The binder covers a patch of strands and loops, bordered by an N-terminal helix, on a cyclic nucleotide-binding domain-containing protein from Alphaproteobacteria. This surface mixes exposed hydrophobic side chains with charged ones and with backbone groups available for hydrogen bonding.

Target sequence: MTLDDEIENLKRIPLFSAFEPAALQLLAFSLETRLLRANEVLFRCGEESDGGFVLILGSVGLLTNGEKNVSHVVRPWALIGEMALVAPSRRPVTARAVEPSTVLKITRSFFHQLLEQHPGTAAQVHEFFRKRLMNFARHAASGLAGA

The binder is an antibody Fv, which starts as: VH: EVQLQQSGPELVQPGASVKISCKTSGYFFYSLYIHWVKQSHGKSLEWIGGIATLYDETSYKQSFKDKATLTVDKSSSTAYMELNSLTSEDSAVYYCATDGYLYWGQGTLVTVSA VL: DILLTQSPAILSVSPGERVSFSCRASQSVDFALHWFQQRINGSPRLLIEYINLSVSGIPSRFSGSGSGTDFTLTINSVESEDIADYYCQQTYDDVSTFGSGTKLEIK

Co-folded model of the target and the binder:
Amino acid sequence: MTLDDEIENLKRIPLFSAFEPAALQLLAFSLETRLLRANEVLFRCGEESDGGFVLILGSVGLLTNGEKNVSHVVRPWALIGEMALVAPSRRPVTARAVEPSTVLKITRSFFHQLLEQHPGTAAQVHEFFRKRLMNFARHAASGLAGA
Amino acid sequence: EVQLQQSGPELVQPGASVKISCKTSGYFFYSLYIHWVKQSHGKSLEWIGGIATLYDETSYKQSFKDKATLTVDKSSSTAYMELNSLTSEDSAVYYCATDGYLYWGQGTLVTVSA
Amino acid sequence: DILLTQSPAILSVSPGERVSFSCRASQSVDFALHWFQQRINGSPRLLIEYINLSVSGIPSRFSGSGSGTDFTLTINSVESEDIADYYCQQTYDDVSTFGSGTKLEIK
């Protein structure tokens, strides 16, 4: 997979779709690949987070605390644990590869450094998360936790 | 939407080889894992193997390691399965499917003549 | 290899009835158990993945349950279009396997 292929597919992810070209190129160049075997845990519910991941091959199941079964399956090209990119938090779910998988790791420290160097991109990222928070609050006010 | 288009039916003699194609569209080929599945007439489905298109990494059921060879052509977004040394026991419909088995090809009938 | 045993081999029901398909694994497959429909001359179609997760485009009358080694697919009100063979599959092991299948007939 070429860097241009990686950039093109990263653009399909909503968070990255508004990135300035230079910021997206730096992101794509700096991502660290991690291979996961089937059934390997990417992170556990309650663990402290240091960043997020992009799934590029395979599938990752998400399990809520106390559940034995998968509640959601993430497929490529998608973010896993993206809230950890912008704020320290404990993992709200366990993420476990349900088949052999490949993820790209994005540390929070790298992500903040990237945004400091690219103020236009930082504005877009802040707007993205603001919209998500507003949408969550709206659904919670309707009596159901957002899906 | 992901679509898988397989090559057409094959009528072959014992001892020959056949190469089945599975052309993909509607998704980034490098992020696909392509599974191959055999279904003999009136029988269940049997997993043959799979290929991670990103790394050209293959995995086979032991009974198929000397029978099947899985390859990909990234430029045409096409996966292939070659079956060698055909016998009547190899007569079946062969399917390709994506990771998670969400999308399947239409199947390729291979008939090994008596 | 993990053996999946489906029972019965044939289910014969009337339209509107509830029907259940059984799948038993020779060892635990955790949550990696899936259900497929195959109509005559058709390709398999994924109905339910990971025991009970809905698949886009599949009617809500299909549901799954179970754990460990015993799993069930249920159609809560059978329709004539549901005439097909039904298979379970495990993907827990490196070598995936399918059950022997259950044929659904409408009286």

Heavy-chain residues carry the prefix H:, light-chain residues L:, and target residues none; numbering runs sequentially along each chain. All complexes here are modeled, so every binding outcome is a prediction, not a measurement. Each round mutates the reference, meaning the best design so far.

Round 1 sets L:F31G with L:Y92W against the starting reference, and predicted binding is equivalent. L:Phe31 rests against Asn69, Val70, Arg96 and Val98, whereas glycine only grazes Asn69. L:Trp92 keeps the tyrosine's contact with Asn39, adds a backbone hydrogen bond to it and reaches Arg96. These gains, with new heavy-chain contacts to Leu57, Glu99 and Pro100, may offset the lost ring. The reference stays.

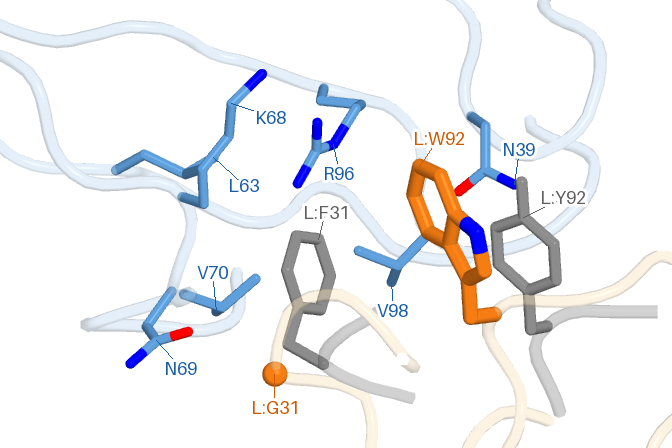
L:F31G and L:Y92W near Asn39, Asn69, Val70 and Arg96, with old side chains gray, new ones orange and target residues blue. These views use one predicted model apiece and draw its polar contacts as dashes; the text goes by what most predictions agree on, which may be fewer bonds.

In round 2, the predicted grip of the H:H35L and L:L53T variant loosens sharply. In the reference, H:His35 lies at the edge of Glu99, and L:Leu53 leans on Val70 and Ser71. The variant has no reliable pose, so its contacts cannot be read. Losing either a polar partner for the acid or hydrophobic cover for the valine could be responsible.

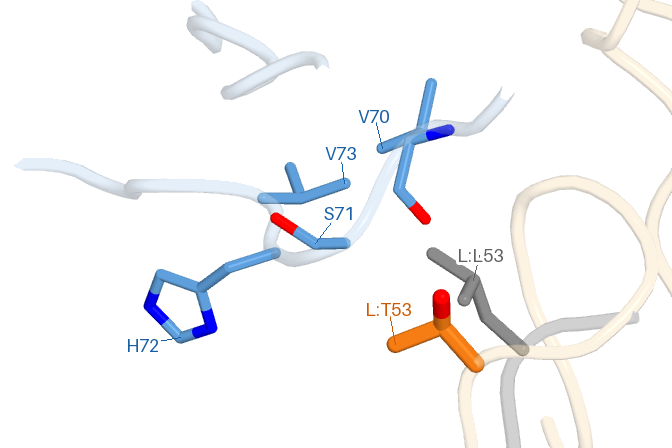
L:L53T beside Val70, Ser71, His72 and Val73.

With H:L54P and H:L102G in round 3, the binder's modeled hold is far weaker. H:Leu54 normally meets Leu57, and H:Leu102 lies against Arg75. Proline restricts the backbone and glycine removes a side chain, so loop shape may suffer along with packing, but the model is too uncertain to tell.

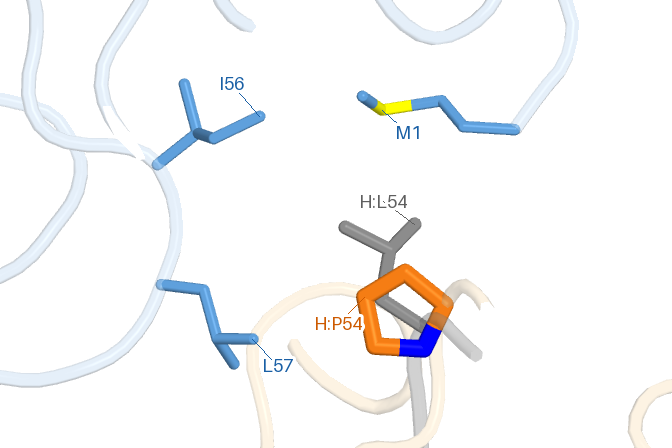
H:L54P near Ile56 and Leu57.

After H:Y27V and H:Y30R in round 4, the binder is expected to lose affinity. H:Tyr27 covers Pro76 and hydrogen-bonds to its backbone, while H:Tyr30 touches Met1. Neither replacement keeps a steady contact, and H:Ser31 loses its hydrogen bond to Trp77. A new contact between H:Leu54 and Thr102 apparently cannot compensate.

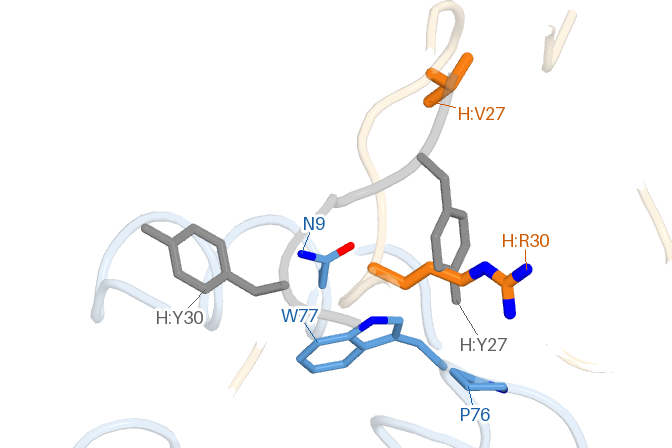
H:Y27V and H:Y30R near Asn9, Pro76 and Trp77, with the old binder laid onto the new pose.

Round 5 compares H:S31G plus H:Y55V with the reference: predicted binding is much weaker, and the pose is unresolved. Glycine lacks the hydroxyl of H:Ser31, which hydrogen-bonds to Trp77 and the Ile56 backbone. Valine has less reach than H:Tyr55, which spans Leu35 and Leu57. Either loss could matter.

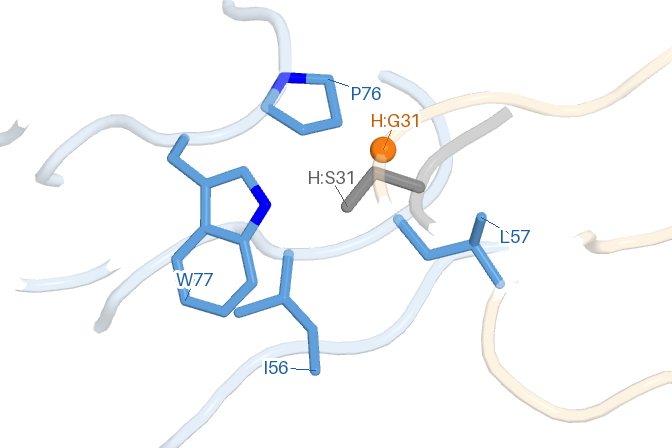
H:S31G near Ile56, Pro76 and Trp77.

In round 6, the computed grip of the H:Y27D and L:F31L variant loosens. No dependable pose emerges. The mutations remove the ring over Pro76 and the one beside Val70 and Val98. Aspartate seems a poor partner for a nonpolar proline, though its effect cannot be separated from the leucine's.

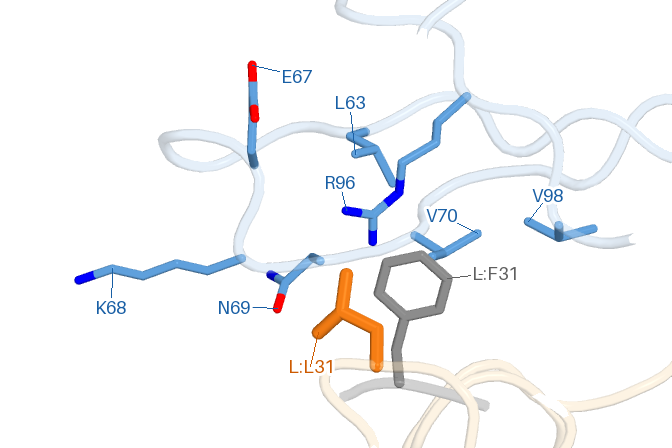
L:F31L among Asn69, Val70, Arg96 and Val98.

In the H:L54T and L:Y50F variant of round 7, the predicted hold is far weaker, with no trustworthy placement. Threonine offers Leu57 less hydrophobic surface than leucine does. Phenylalanine keeps the ring that L:Tyr50 sets against Val73 and Val98 but drops its hydroxyl. Even conservative-looking mutations cannot be assumed harmless.

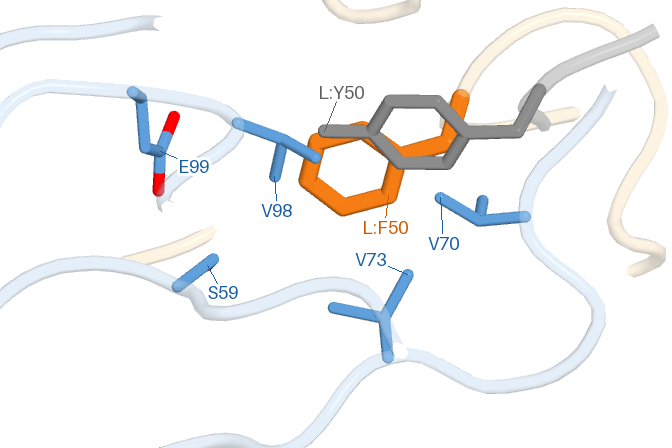
L:Y50F near Val70, Val73 and Val98.

After L:D94E in round 8, modeled affinity is about level with the reference, which is retained. Neither acid makes steady contact with the target, so the extra methylene probably has little to act on.

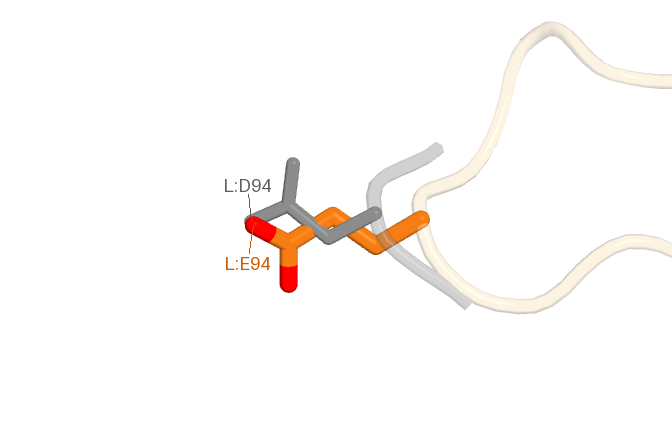
L:D94E, with no target residue close enough to draw.

Round 9 puts H:L54D with L:Y50W against the reference, and computed binding is much weaker. Aspartate brings charge to a position facing Leu57, and tryptophan adds bulk by Val73 and Val98, although the model settles on no pose. Every replacement of H:Leu54 has accompanied a large loss, but always alongside another mutation.

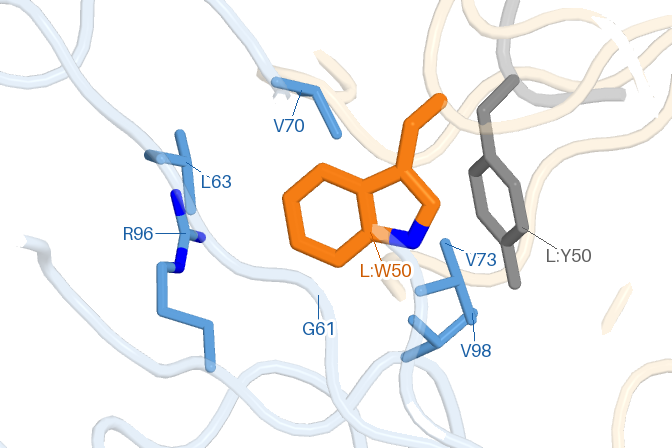
L:Y50W near Val70, Val73, Arg96 and Val98.

In round 10, the predicted grip of the H:F28L and H:D99L variant tightens. H:Asp99 sits near the target's Glu99, pairing like charges. Leucine removes that repulsion, nestles against Arg75 and Pro76, and makes a backbone hydrogen bond to Arg75. Nearby, H:His35 now bonds to Glu99, H:Ser31 to the Gly58 backbone, and H:Tyr33 meets Pro100. H:Leu28 keeps Asn9 and Trp77 but gives up Met1 and Asp5, so charge relief is the likelier source of the gain. This variant becomes the reference.

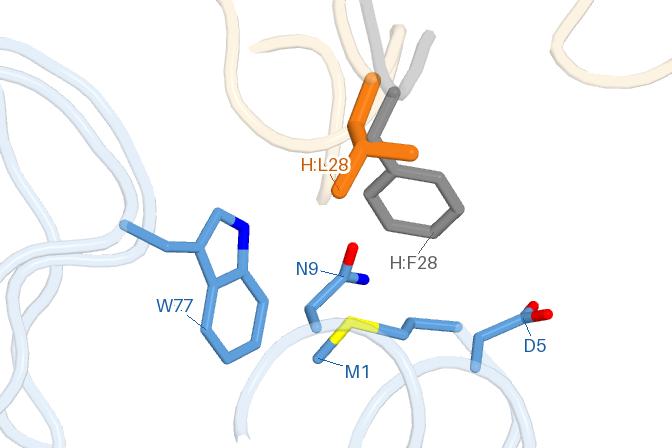
H:F28L beside Met1, Asp5, Asn9 and Trp77.

With H:Y30K and H:S31M in round 11, the modeled hold is far weaker, and the pose is lost. H:Tyr30 only brushes the target in this reference, whereas H:Ser31 touches Pro76 and hydrogen-bonds to Ile56, Gly58 and Trp77. Methionine is longer and has no hydroxyl, making it the stronger suspect.

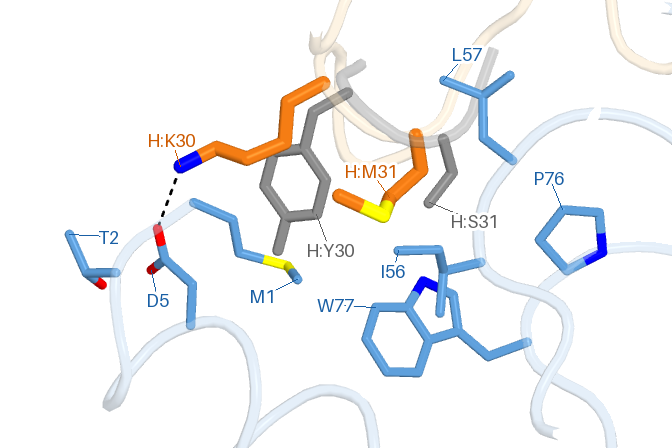
H:Y30K and H:S31M near Met1, Ile56, Pro76 and Trp77.

After H:S31W alone in round 12, the binder is predicted to suffer a large loss in affinity. No credible pose remains, and this time the position is isolated. Tryptophan probably cannot fit between Ile56 and Trp77. Since the glycine and methionine variants also fare badly, the site appears to need both small size and a hydroxyl.

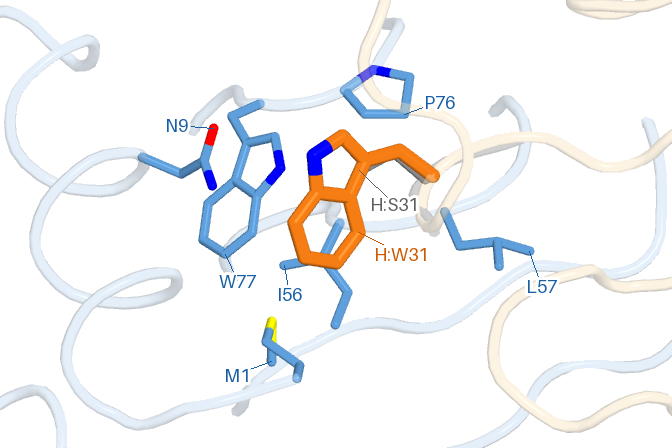
H:S31W near Ile56, Leu57, Pro76 and Trp77.

Round 13 compares H:G100N with the reference: predicted binding is stronger, and the mutation is carried forward. Glycine and asparagine make the same backbone hydrogen bond to Glu99, so the contacts do not explain the gain. Asparagine may steady the loop, since it is less flexible yet tolerates many of the turn shapes that glycine adopts.

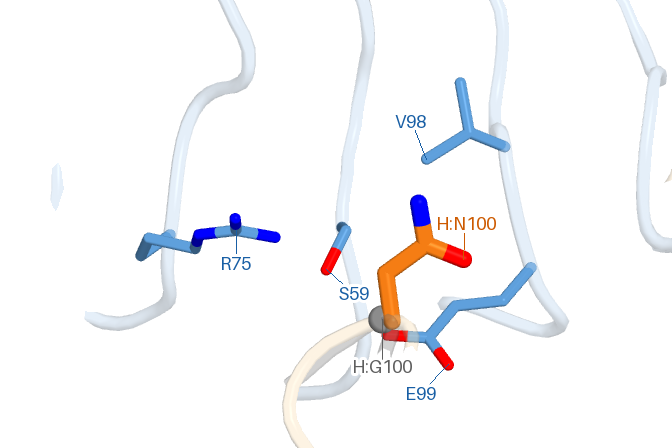
H:G100N near Arg75, Val98 and Glu99.

In round 14, the expected grip of the H:Y33F and H:T53G variant loosens. Phenylalanine still meets Pro100, and glycine skims Leu57 just as threonine does. With contacts unchanged, the cause is unclear; the missing hydroxyls or a floppier CDR-H2 are possibilities.

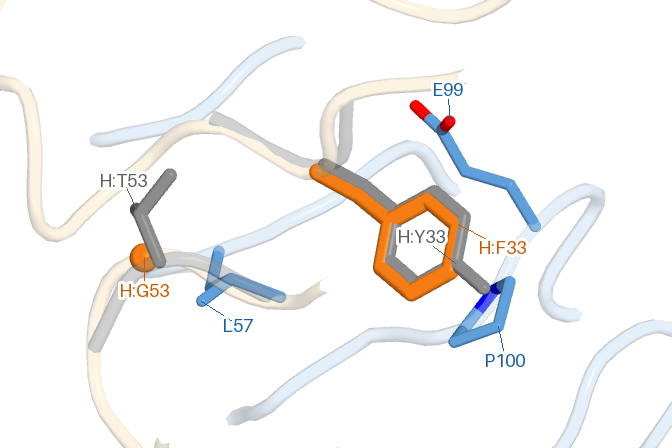
H:Y33F and H:T53G near Leu57, Glu99 and Pro100.

In the L:I51T and L:D93E variant of round 15, the computed hold is stronger. Neither original residue has a steady contact, while L:Thr51 grazes Asn69 and L:Glu93 grazes Asn39. L:Phe31 shifts from Leu63 and Val70 to Lys68 and Asn69, L:Tyr50 leaves Val73, and H:Asn100 gains Val98. The benefit may come from this reseating, and both mutations join the reference.

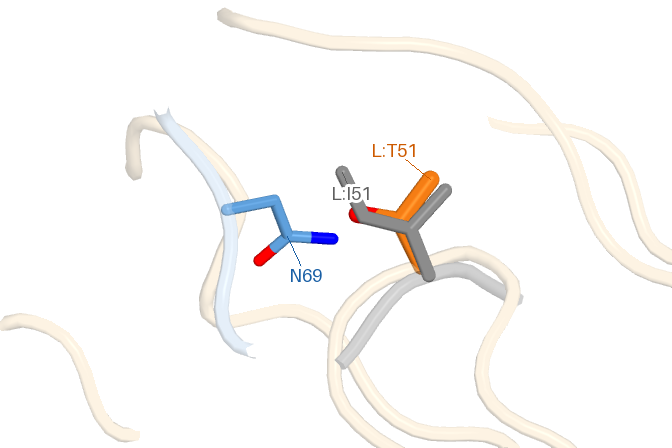
L:I51T beside Asn69.

After H:L28F and H:D56G in round 16, the binder shows a predicted gain in affinity and becomes the reference. The restored phenylalanine recovers Met1 and Asp5 while keeping Asn9 and Trp77, which fits the idea that H:D99L drove round 10. H:Gly56, like the aspartate, has no steady contact, and H:Tyr55 lets go of Thr102. The broader ring is the visible explanation, but glycine may contribute.

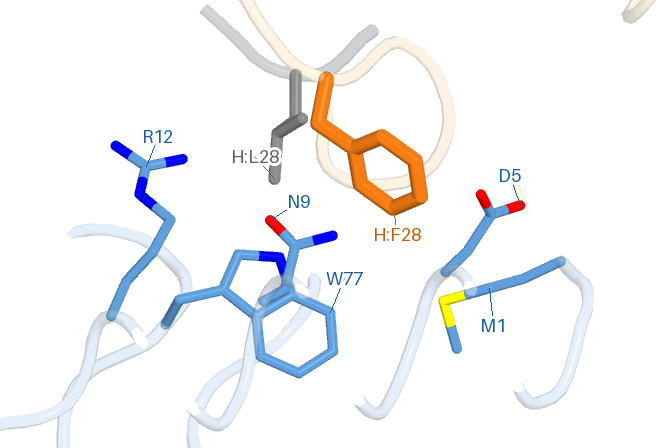
H:L28F beside Met1, Asp5, Asn9 and Trp77.

Round 17 sets H:H35V with H:L99E against the reference, and predicted binding is much weaker, with no convincing pose. Valine cannot make the histidine's hydrogen bond to Glu99. Glutamate replaces the leucine lying by Arg75 and Pro76, probably reviving the repulsion from Glu99. Both mutations plausibly work against the same target acid.

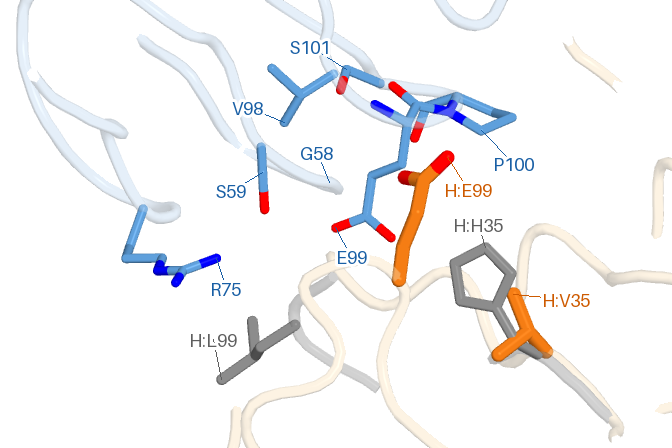
H:H35V and H:L99E near Arg75 and Glu99, with the variant laid onto the earlier design's pose.

The best design is the round 16 reference, which is confidently modeled and predicted to bind far better than the start. It carries H:D56G, H:D99L, H:G100N, L:I51T and L:D93E.

Final sequence: VH: EVQLQQSGPELVQPGASVKISCKTSGYFFYSLYIHWVKQSHGKSLEWIGGIATLYGETSYKQSFKDKATLTVDKSSSTAYMELNSLTSEDSAVYYCATLNYLYWGQGTLVTVSA VL: DILLTQSPAILSVSPGERVSFSCRASQSVDFALHWFQQRINGSPRLLIEYTNLSVSGIPSRFSGSGSGTDFTLTINSVESEDIADYYCQQTYEDVSTFGSGTKLEIK

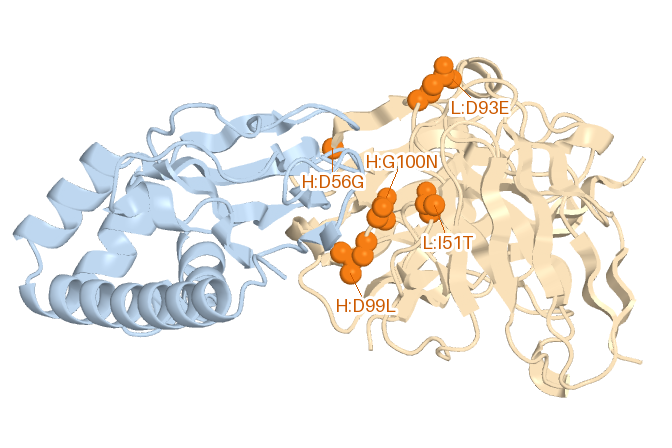
The final complex, with the target pale blue, the binder pale orange and side chains that differ from the start as orange spheres.

For this target, the predictions favor a small hydroxyl side chain at H:31, bonding to Ile56 and Trp77, flanked by aromatic rings at H:27 over Pro76 and H:28 against the N-terminal helix. Around Glu99 they favor histidine at H:35, an uncharged leucine at H:99 and asparagine at H:100. The edge formed by Leu35, Leu57 and Pro100 appears to suit H:Tyr55, H:Leu54 and H:Tyr33, although that evidence comes from paired mutations.

On the light chain, the models keep L:Phe31, L:Tyr50 and L:Leu53 along the stretch from Lys68 to Ser71, a salt bridge from L:Glu49 to Arg75, and a backbone bond from L:Tyr92 to Asn39. They disfavor bulk at H:31 most clearly, and also suggest avoiding acids at H:99, loss of the polar partner for Glu99, and stripping rings or leucines from the hydrophobic patches.